A binder for this site on a bacterial PadR family transcriptional regulator has to cover a largely nonpolar surface of leucine and isoleucine side chains. It must also accommodate the arginines, glutamines and exposed backbone groups among them, which need either water or a polar partner. All structures here are predicted, and each outcome comes from scoring a modelled interface, with nothing measured.

Target sequence: MEYVLLGLLALRVMSIYEIKKALERGITLFYSASFGSINAAIDRMLAKGWIEGEEKVEHGRNKKVFHLTAAGREAFGEWLVSEIEEEKVKDPALTRLYFLGLAPAEERIRTLEAHLQRLRQLLSRLDSLHQQTASLQIAPELQPIAKFQMLTLQYGREFYAFNIRWYENLLAALKQEQPSA

Starting minibinder, 69 residues: MTKEELLEEKARLQIYSLGLYITAFLKHFAKAAETGTEEAWKEAMKILDEIQEDYEKEAKEIEEEIAKH

Predicted complex (target, then binder):
């Protein structure tokens, strides 16, 4: 959690509200909706001297924003290039596939076809996003950041393209086992 | 703020919003595909629409400030 928050603050100076909004929308895979868990992380980062708060008055309102210290930037940089942890693979489609032999043969095909259609819709949406990002004009100093963000998009496109091919081949094989008499 | 500072703010907003949109897409559409319900897909789309709307609103505000300079 803390290193992701450091990464966000490396992109922009942000208030706790803006940080929470980013986390809730997609920056983390999982987190509590409670302000307590985010506040606790901010408190730990403050105690470590990794971030500092700054009071701003905008249009007569107080707004506390956070920025990285030199220590915070160093801690993030060390984490960023450190050894990448192995994650457990979780794929609900594989779970269903494992047990699908317990279903009638025609239901196996129908289920897999529905899944394949959803994967195609998802890849189509990722392809649309890729096309939109290809036309973006990005400041030269920010181009490396955009490049690596777009690599995560490219990874997603390749992941779903592989899964689509895999299920297409499987369905072709299963349909050949059930030819019309 | 100077014109140059506003242009930098717009550029940083763009890169921040791009990253947020990509990560939100990967998170919520993958979850929606696993769940498989129409409600899950609609919720994912709503989150992405909100990100786009927030970006467009903030970018327009910055562009209006630039135009005053």

The binder's first helix makes most of the contacts, while its second helix mainly meets positively charged target side chains. Each trial modifies the running best, initially the starting design, and is compared with it.

Trial 1 combines T23K and E50V, and the variant ranks lower. On the binder's first helix, T23 hydrogen-bonds to the backbone of target G26 and rests against G26 and I27. On the second, E50 forms a salt bridge with target R25. The variant cannot be placed reliably on the target, so its contacts are unknown and neither mutation can be singled out.

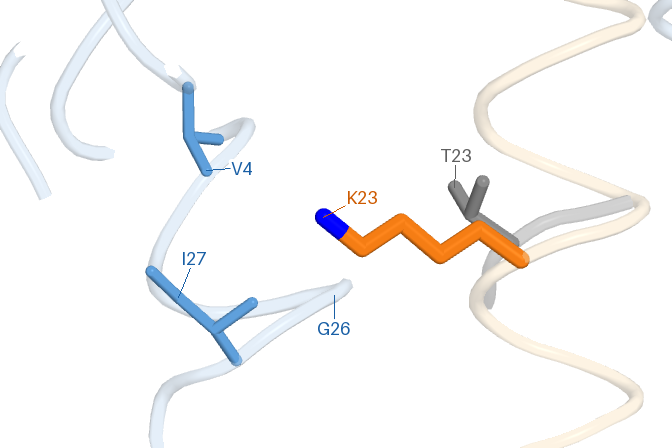
T23K, with the old binder side chain in gray, the new one in orange, and target V4, G26 and I27 in blue. Here and below, any dashes link polar atoms that lie close in one sampled model; only those that persist from model to model count as bonds in the text.

Trial 2, H28L on the first helix, leaves the ranking about the same. Histidine hydrogen-bonds to the backbone of target R25, whereas leucine only grazes that residue, and some packing elsewhere along the helix disappears. The hydrogen bond appears dispensable, but the mutation is not kept.

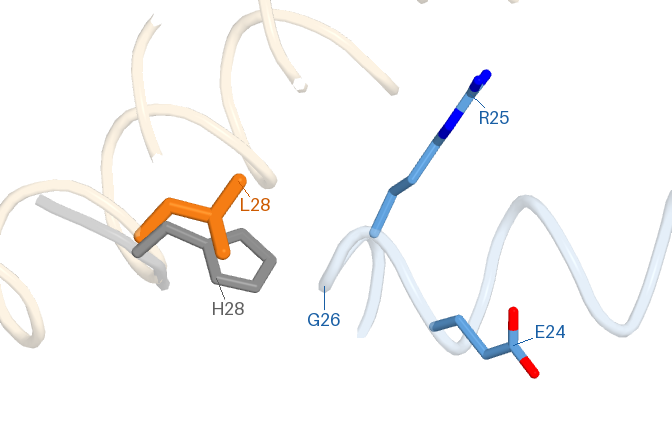
Binder H28L beside target E24, R25 and G26.

Trial 3 introduces I51Y, which is disfavored by the calculation. The isoleucine, on the second helix, lies against target R25. A larger aromatic ring may not fit there, although the model gives no dependable arrangement of the complex in which to check this.

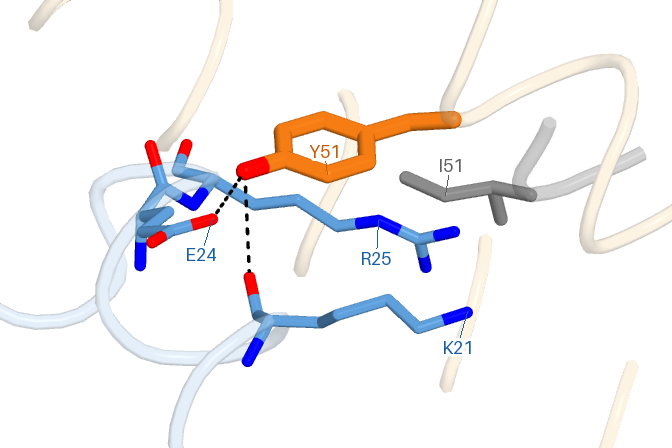
Binder I51Y with target K21, E24 and R25.

Trial 4 makes F25L, with little computed effect. This first-helix side chain shifts from target R125 and L126 to L126 and L129, and binder H28 gains a hydrogen bond to the backbone of target E24. The aromatic ring seems unnecessary, and the starting design remains the running best.

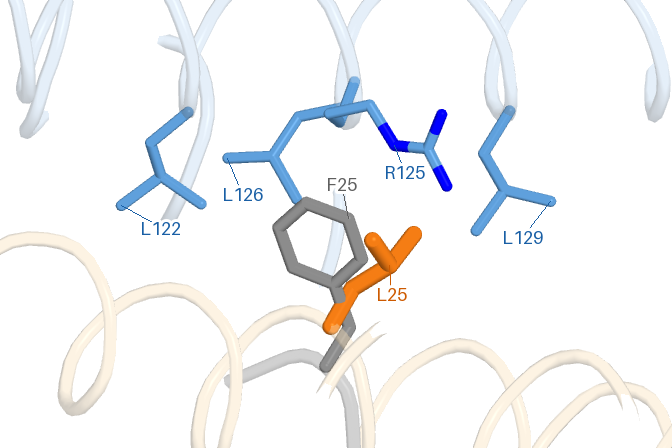
Binder F25L among target L122, R125, L126 and L129.

In trial 5, M45E is predicted to stabilize the complex. Methionine on the second helix simply leans on target R125, while glutamate forms a salt bridge with it. Pairing the arginine with an opposite charge plausibly explains the gain, even though binder K27 loses its packing against target G26. M45E is carried forward.

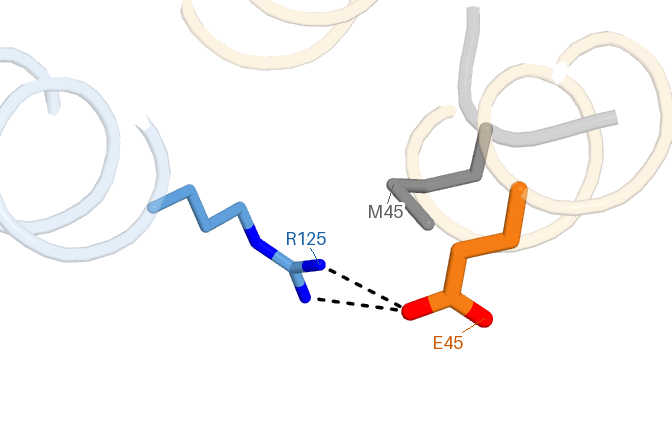
Binder M45E and target R125.

Trial 6 tests K27W, and the modelled interface deteriorates. In the running best, this first-helix lysine hydrogen-bonds to target T28 and the backbone of E24, and touches L29. Tryptophan keeps a bond to T28 and packs against it, but gives up the other contacts. New contacts from neighboring binder H28 apparently do not make up the difference.

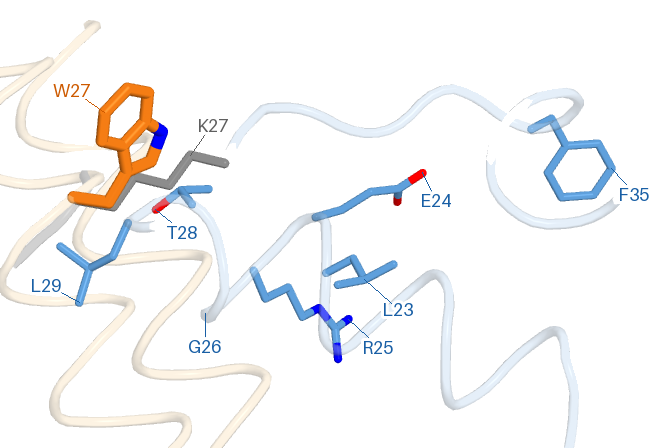
Binder K27W near target E24, G26, T28 and L29.

Trial 7, I15V, is computed to be favorable. The first-helix isoleucine contacts target I138, I145, A146 and Q149. Valine, one carbon smaller, sits against L142 and I145 and preserves the hydrogen bond from its backbone to Q149, while binder L18 now reaches target M150. The shorter branched side chain may let the helix settle better on this nonpolar patch. I15V joins M45E in the running best.

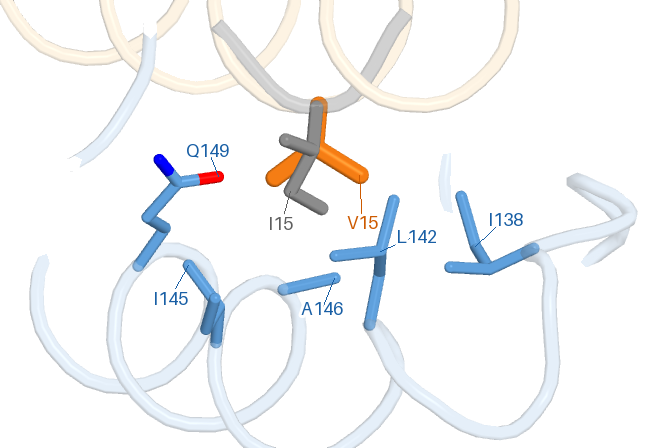
Binder I15V with target I138, L142, I145, A146 and Q149.

Trial 8 makes E61A, and the ranking is essentially unchanged. Neither glutamate nor alanine at this second-helix position holds a persistent contact with the target in this comparison, which fits the neutral result. E61 stays.

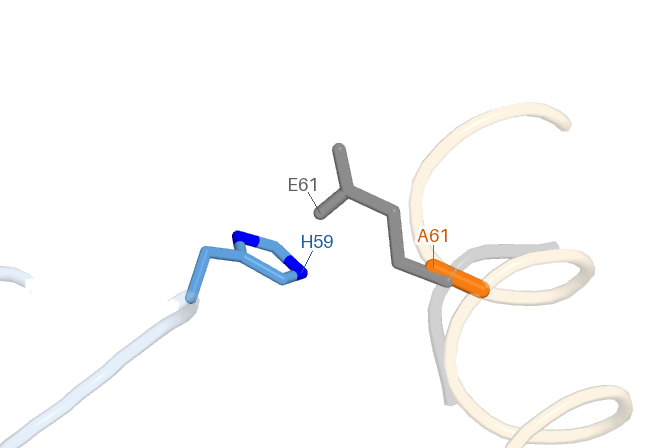
Binder E61A and target H59.

Trial 9 pairs Y16T with F25G, and the combination is favored by the calculation. Both shrink first-helix side chains. Tyrosine contacts target L11, R12 and M14, of which threonine retains only R12. Phenylalanine covers target R125, L126 and L129, whereas glycine scarcely reaches the two leucines.

Elsewhere, binder Y21 gains a hydrogen bond to target Q132 and packing with T133, and binder L18 trades target L136 for A146. The backbone bond from binder G19 to target Q149 is lost, as is the contact of binder K27 with target L29. Removing bulk may allow the helix to reseat, but this trial cannot divide the credit. Both mutations are carried forward.

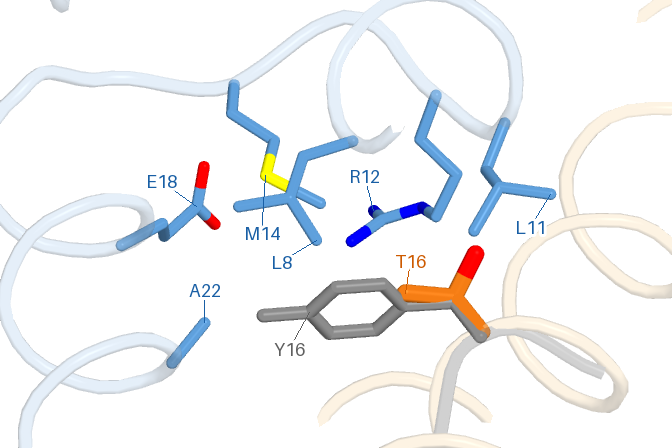
Binder Y16T near target L11, R12, M14 and A22.

With V15A in trial 10, the design ranks lower. Alanine keeps the backbone hydrogen bond to target Q149 but loses valine's packing with I138, L142 and I145. Together with trial 7, this suggests an optimum size, with alanine too short to reach the nonpolar patch.

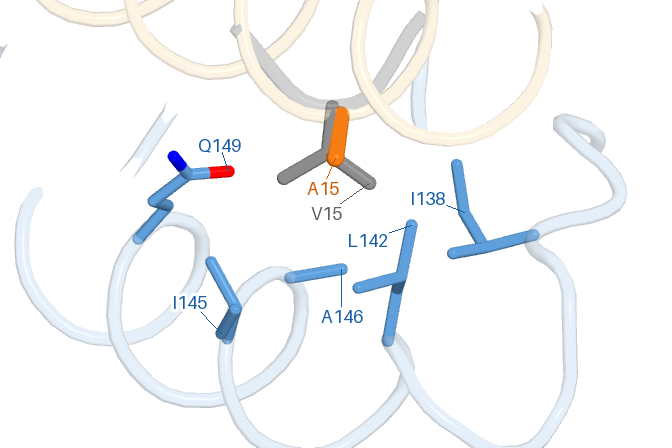
Binder V15A with target I138, L142, I145 and Q149.

Trial 11 combines V15G and I22S, which together are predicted to destabilize the complex greatly. Glycine leaves the patch at target I138, L142 and I145 and only brushes Q149. Further along the first helix, serine keeps isoleucine's contact with target L153 but loses Q149 and M150. Lost nonpolar burial is a likely cause, perhaps compounded by glycine's flexibility, though the share of each mutation is unknown.

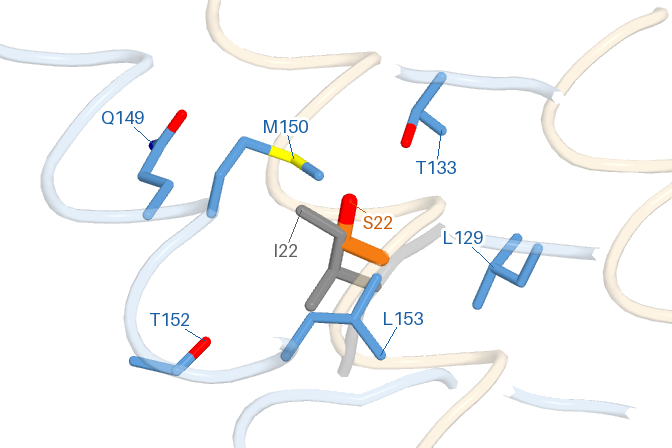
Binder I22S near target Q149, M150, T152 and L153.

Trial 12 introduces T16Y and W41Y, and the variant ranks about level with the running best. The restored tyrosine at binder position 16 adds target M14 to its contact with R12. On the second helix, Y41 preserves tryptophan's packing with target Q121 and R125 and adds a hydrogen bond to the backbone of L122. These additions bring no clear computed benefit, and neither mutation is kept.

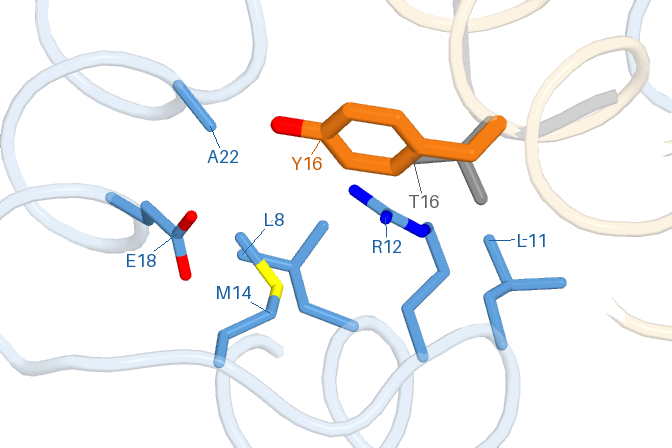
Binder T16Y near target L11, R12, M14 and A22.

Trial 13 tests W41Y alone, and the calculation is indifferent. Tyrosine again matches tryptophan's packing and bonds to the backbone of target L122, so either ring seems adequate. W41 stays. Read with trial 12, this implies that restoring Y16 is also roughly neutral, which points indirectly to F25G as the likelier source of the gain in trial 9.

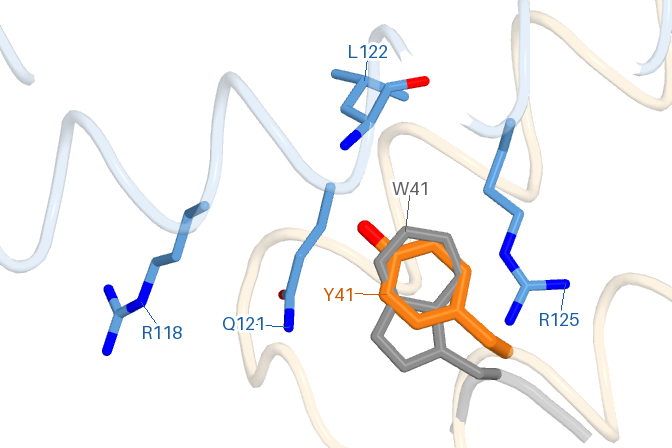
Binder W41Y with target R118, Q121, L122 and R125.

In trial 14, H28Y makes no appreciable difference to the ranking. Histidine's hydrogen bond to the backbone of target R25 gives way to one with the backbone of E24, and the new ring lies against R25. Binder T23 and A24 pick up bonds to that arginine's backbone, while binder I47 loses contact with it. The exchanges may balance out, and H28 is retained.

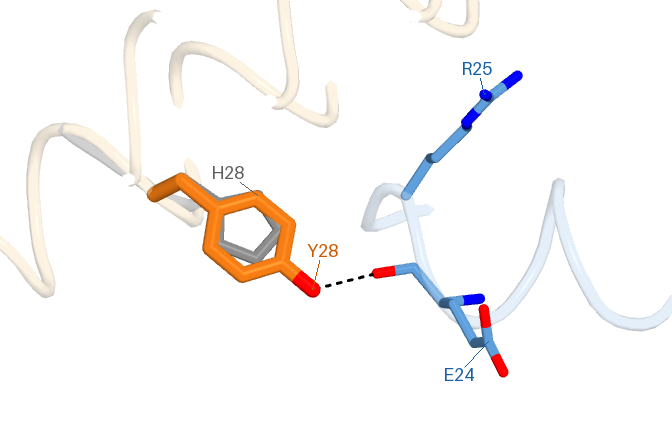
Binder H28Y beside target E24 and R25.

Trial 15, V15H, is strongly disfavored by the calculation. Histidine still touches target L142 and I145 and now reaches L11, but the I138 contact and the backbone hydrogen bond to Q149 are gone. A larger, polar ring probably fits poorly among these nonpolar side chains, where it would shed water without gaining a polar partner.

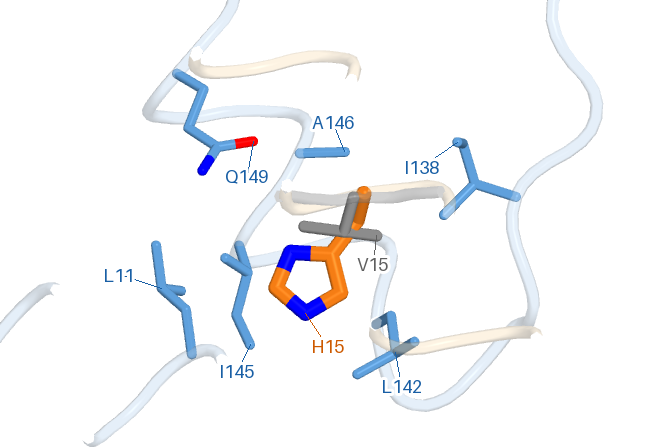
Binder V15H among target L11, I138, L142, I145 and Q149.

Trial 16 makes R12N and I22V on the first helix, a pair computed to be unfavorable. Binder R12 hydrogen-bonds to the backbone of target A10 and L11 and lies along L142, while the shorter asparagine makes only glancing contact. Valine at position 22 keeps target L153 but loses Q149 and M150, as serine does in trial 11. Either loss of reach, or both, could be responsible.

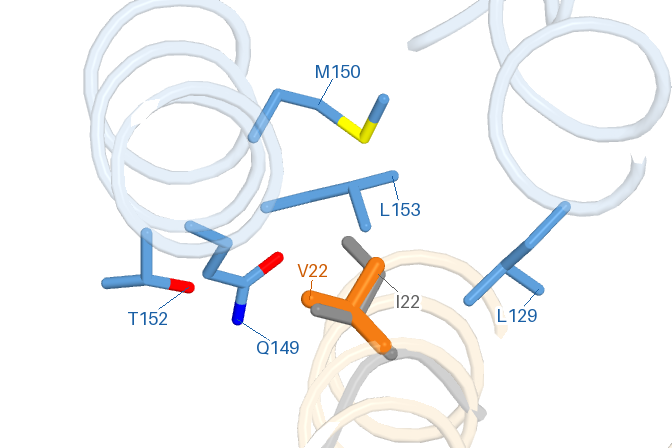
Binder I22V near target Q149, M150, T152 and L153.

After W41D in trial 17, the modelled interface deteriorates. Aspartate forms a salt bridge with target R125 in place of tryptophan's packing against Q121 and R125. Binder E45 already pairs with that arginine in the running best, so another acid may add too little to repay the loss of a broad aromatic surface.

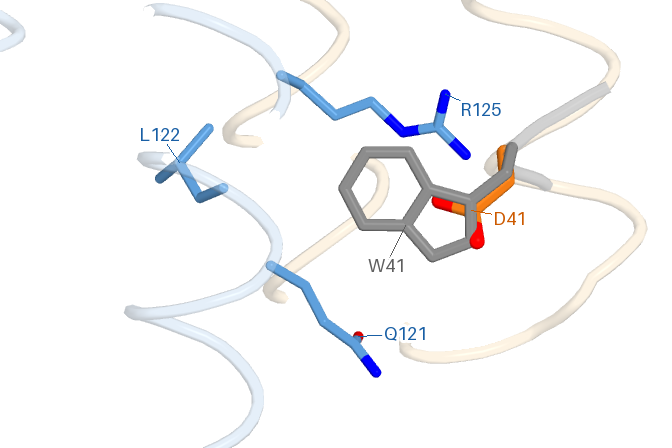
Binder W41D with target Q121, L122 and R125.

Trial 18 combines T16W and K27Y, and the computed result is close to a tie. Tryptophan extends threonine's contact with target R12 to L8, L11, M14 and A22. Tyrosine rests on target G26 and L29 but lacks lysine's hydrogen bonds to E24 and T28. The bonds from binder R12 to target L11 and from binder V15 to target Q149 also disappear. Added packing may offset the lost polar contacts, and neither mutation is kept.

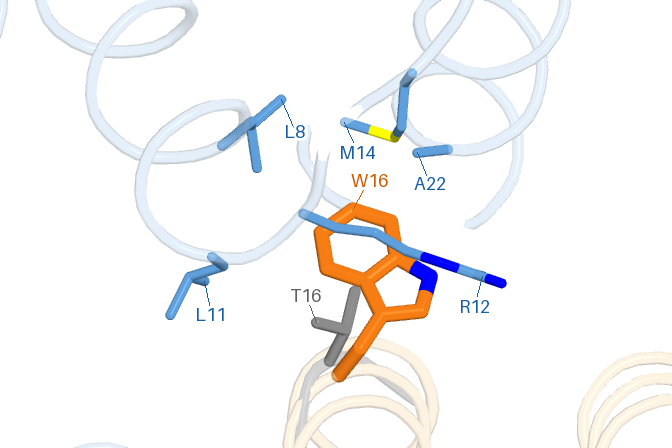
Binder T16W among target L8, L11, R12, M14 and A22.

The best design overall is the one from trial 9, which carries I15V, Y16T, F25G and M45E. It ranks far higher than the start, and its interface is predicted with confidence.

Final sequence: MTKEELLEEKARLQVTSLGLYITAGLKHFAKAAETGTEEAWKEAEKILDEIQEDYEKEAKEIEEEIAKH

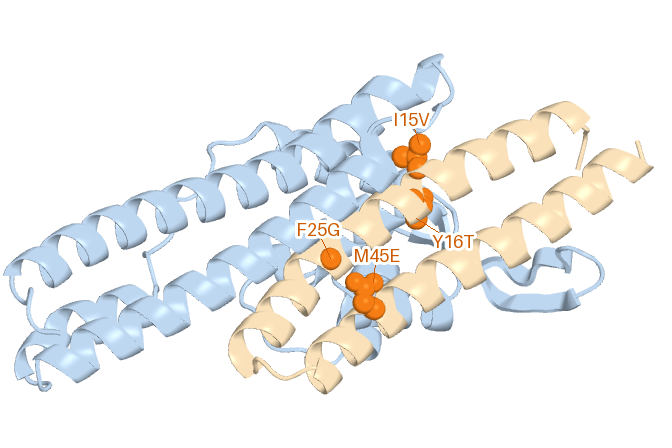
The whole final complex, with the target in pale blue, the binder in pale orange, and the side chains that differ from the start as orange spheres.

Against this target, the predictions favor a first helix with a closely fitted, mostly nonpolar face. Binder position 15 shows the clearest preference: valine suits the patch at target I138, L142 and I145 better than isoleucine or alanine, and far better than histidine. Binder L18, L20, Y21, I22 and L26 extend the packing, while binder R12 and K27 supply hydrogen bonds to the target backbone. Keeping binder R12, I22 and T23 is the safer choice, although the evidence for each comes only from paired mutations. Glycine at binder position 25 is favored in combination with T16, and positions 16 and 28 appear to tolerate varied side chains.

On the second helix, the predictions favor glutamate at 45 and an aromatic ring at 41, which meet target R125 through charge and packing respectively. Binder I47 and I51 lie against target R25, and the model pairs binder D54 with target K21 and R25 and binder E58 with target R12. The changes to avoid, by these calculations, are a tiny or bulky polar residue at 15, tryptophan at 27, tyrosine at 51, and aspartate in place of the ring at 41. Extra contacts alone are no assurance of a higher rank, particularly when they displace existing packing or hydrogen bonds.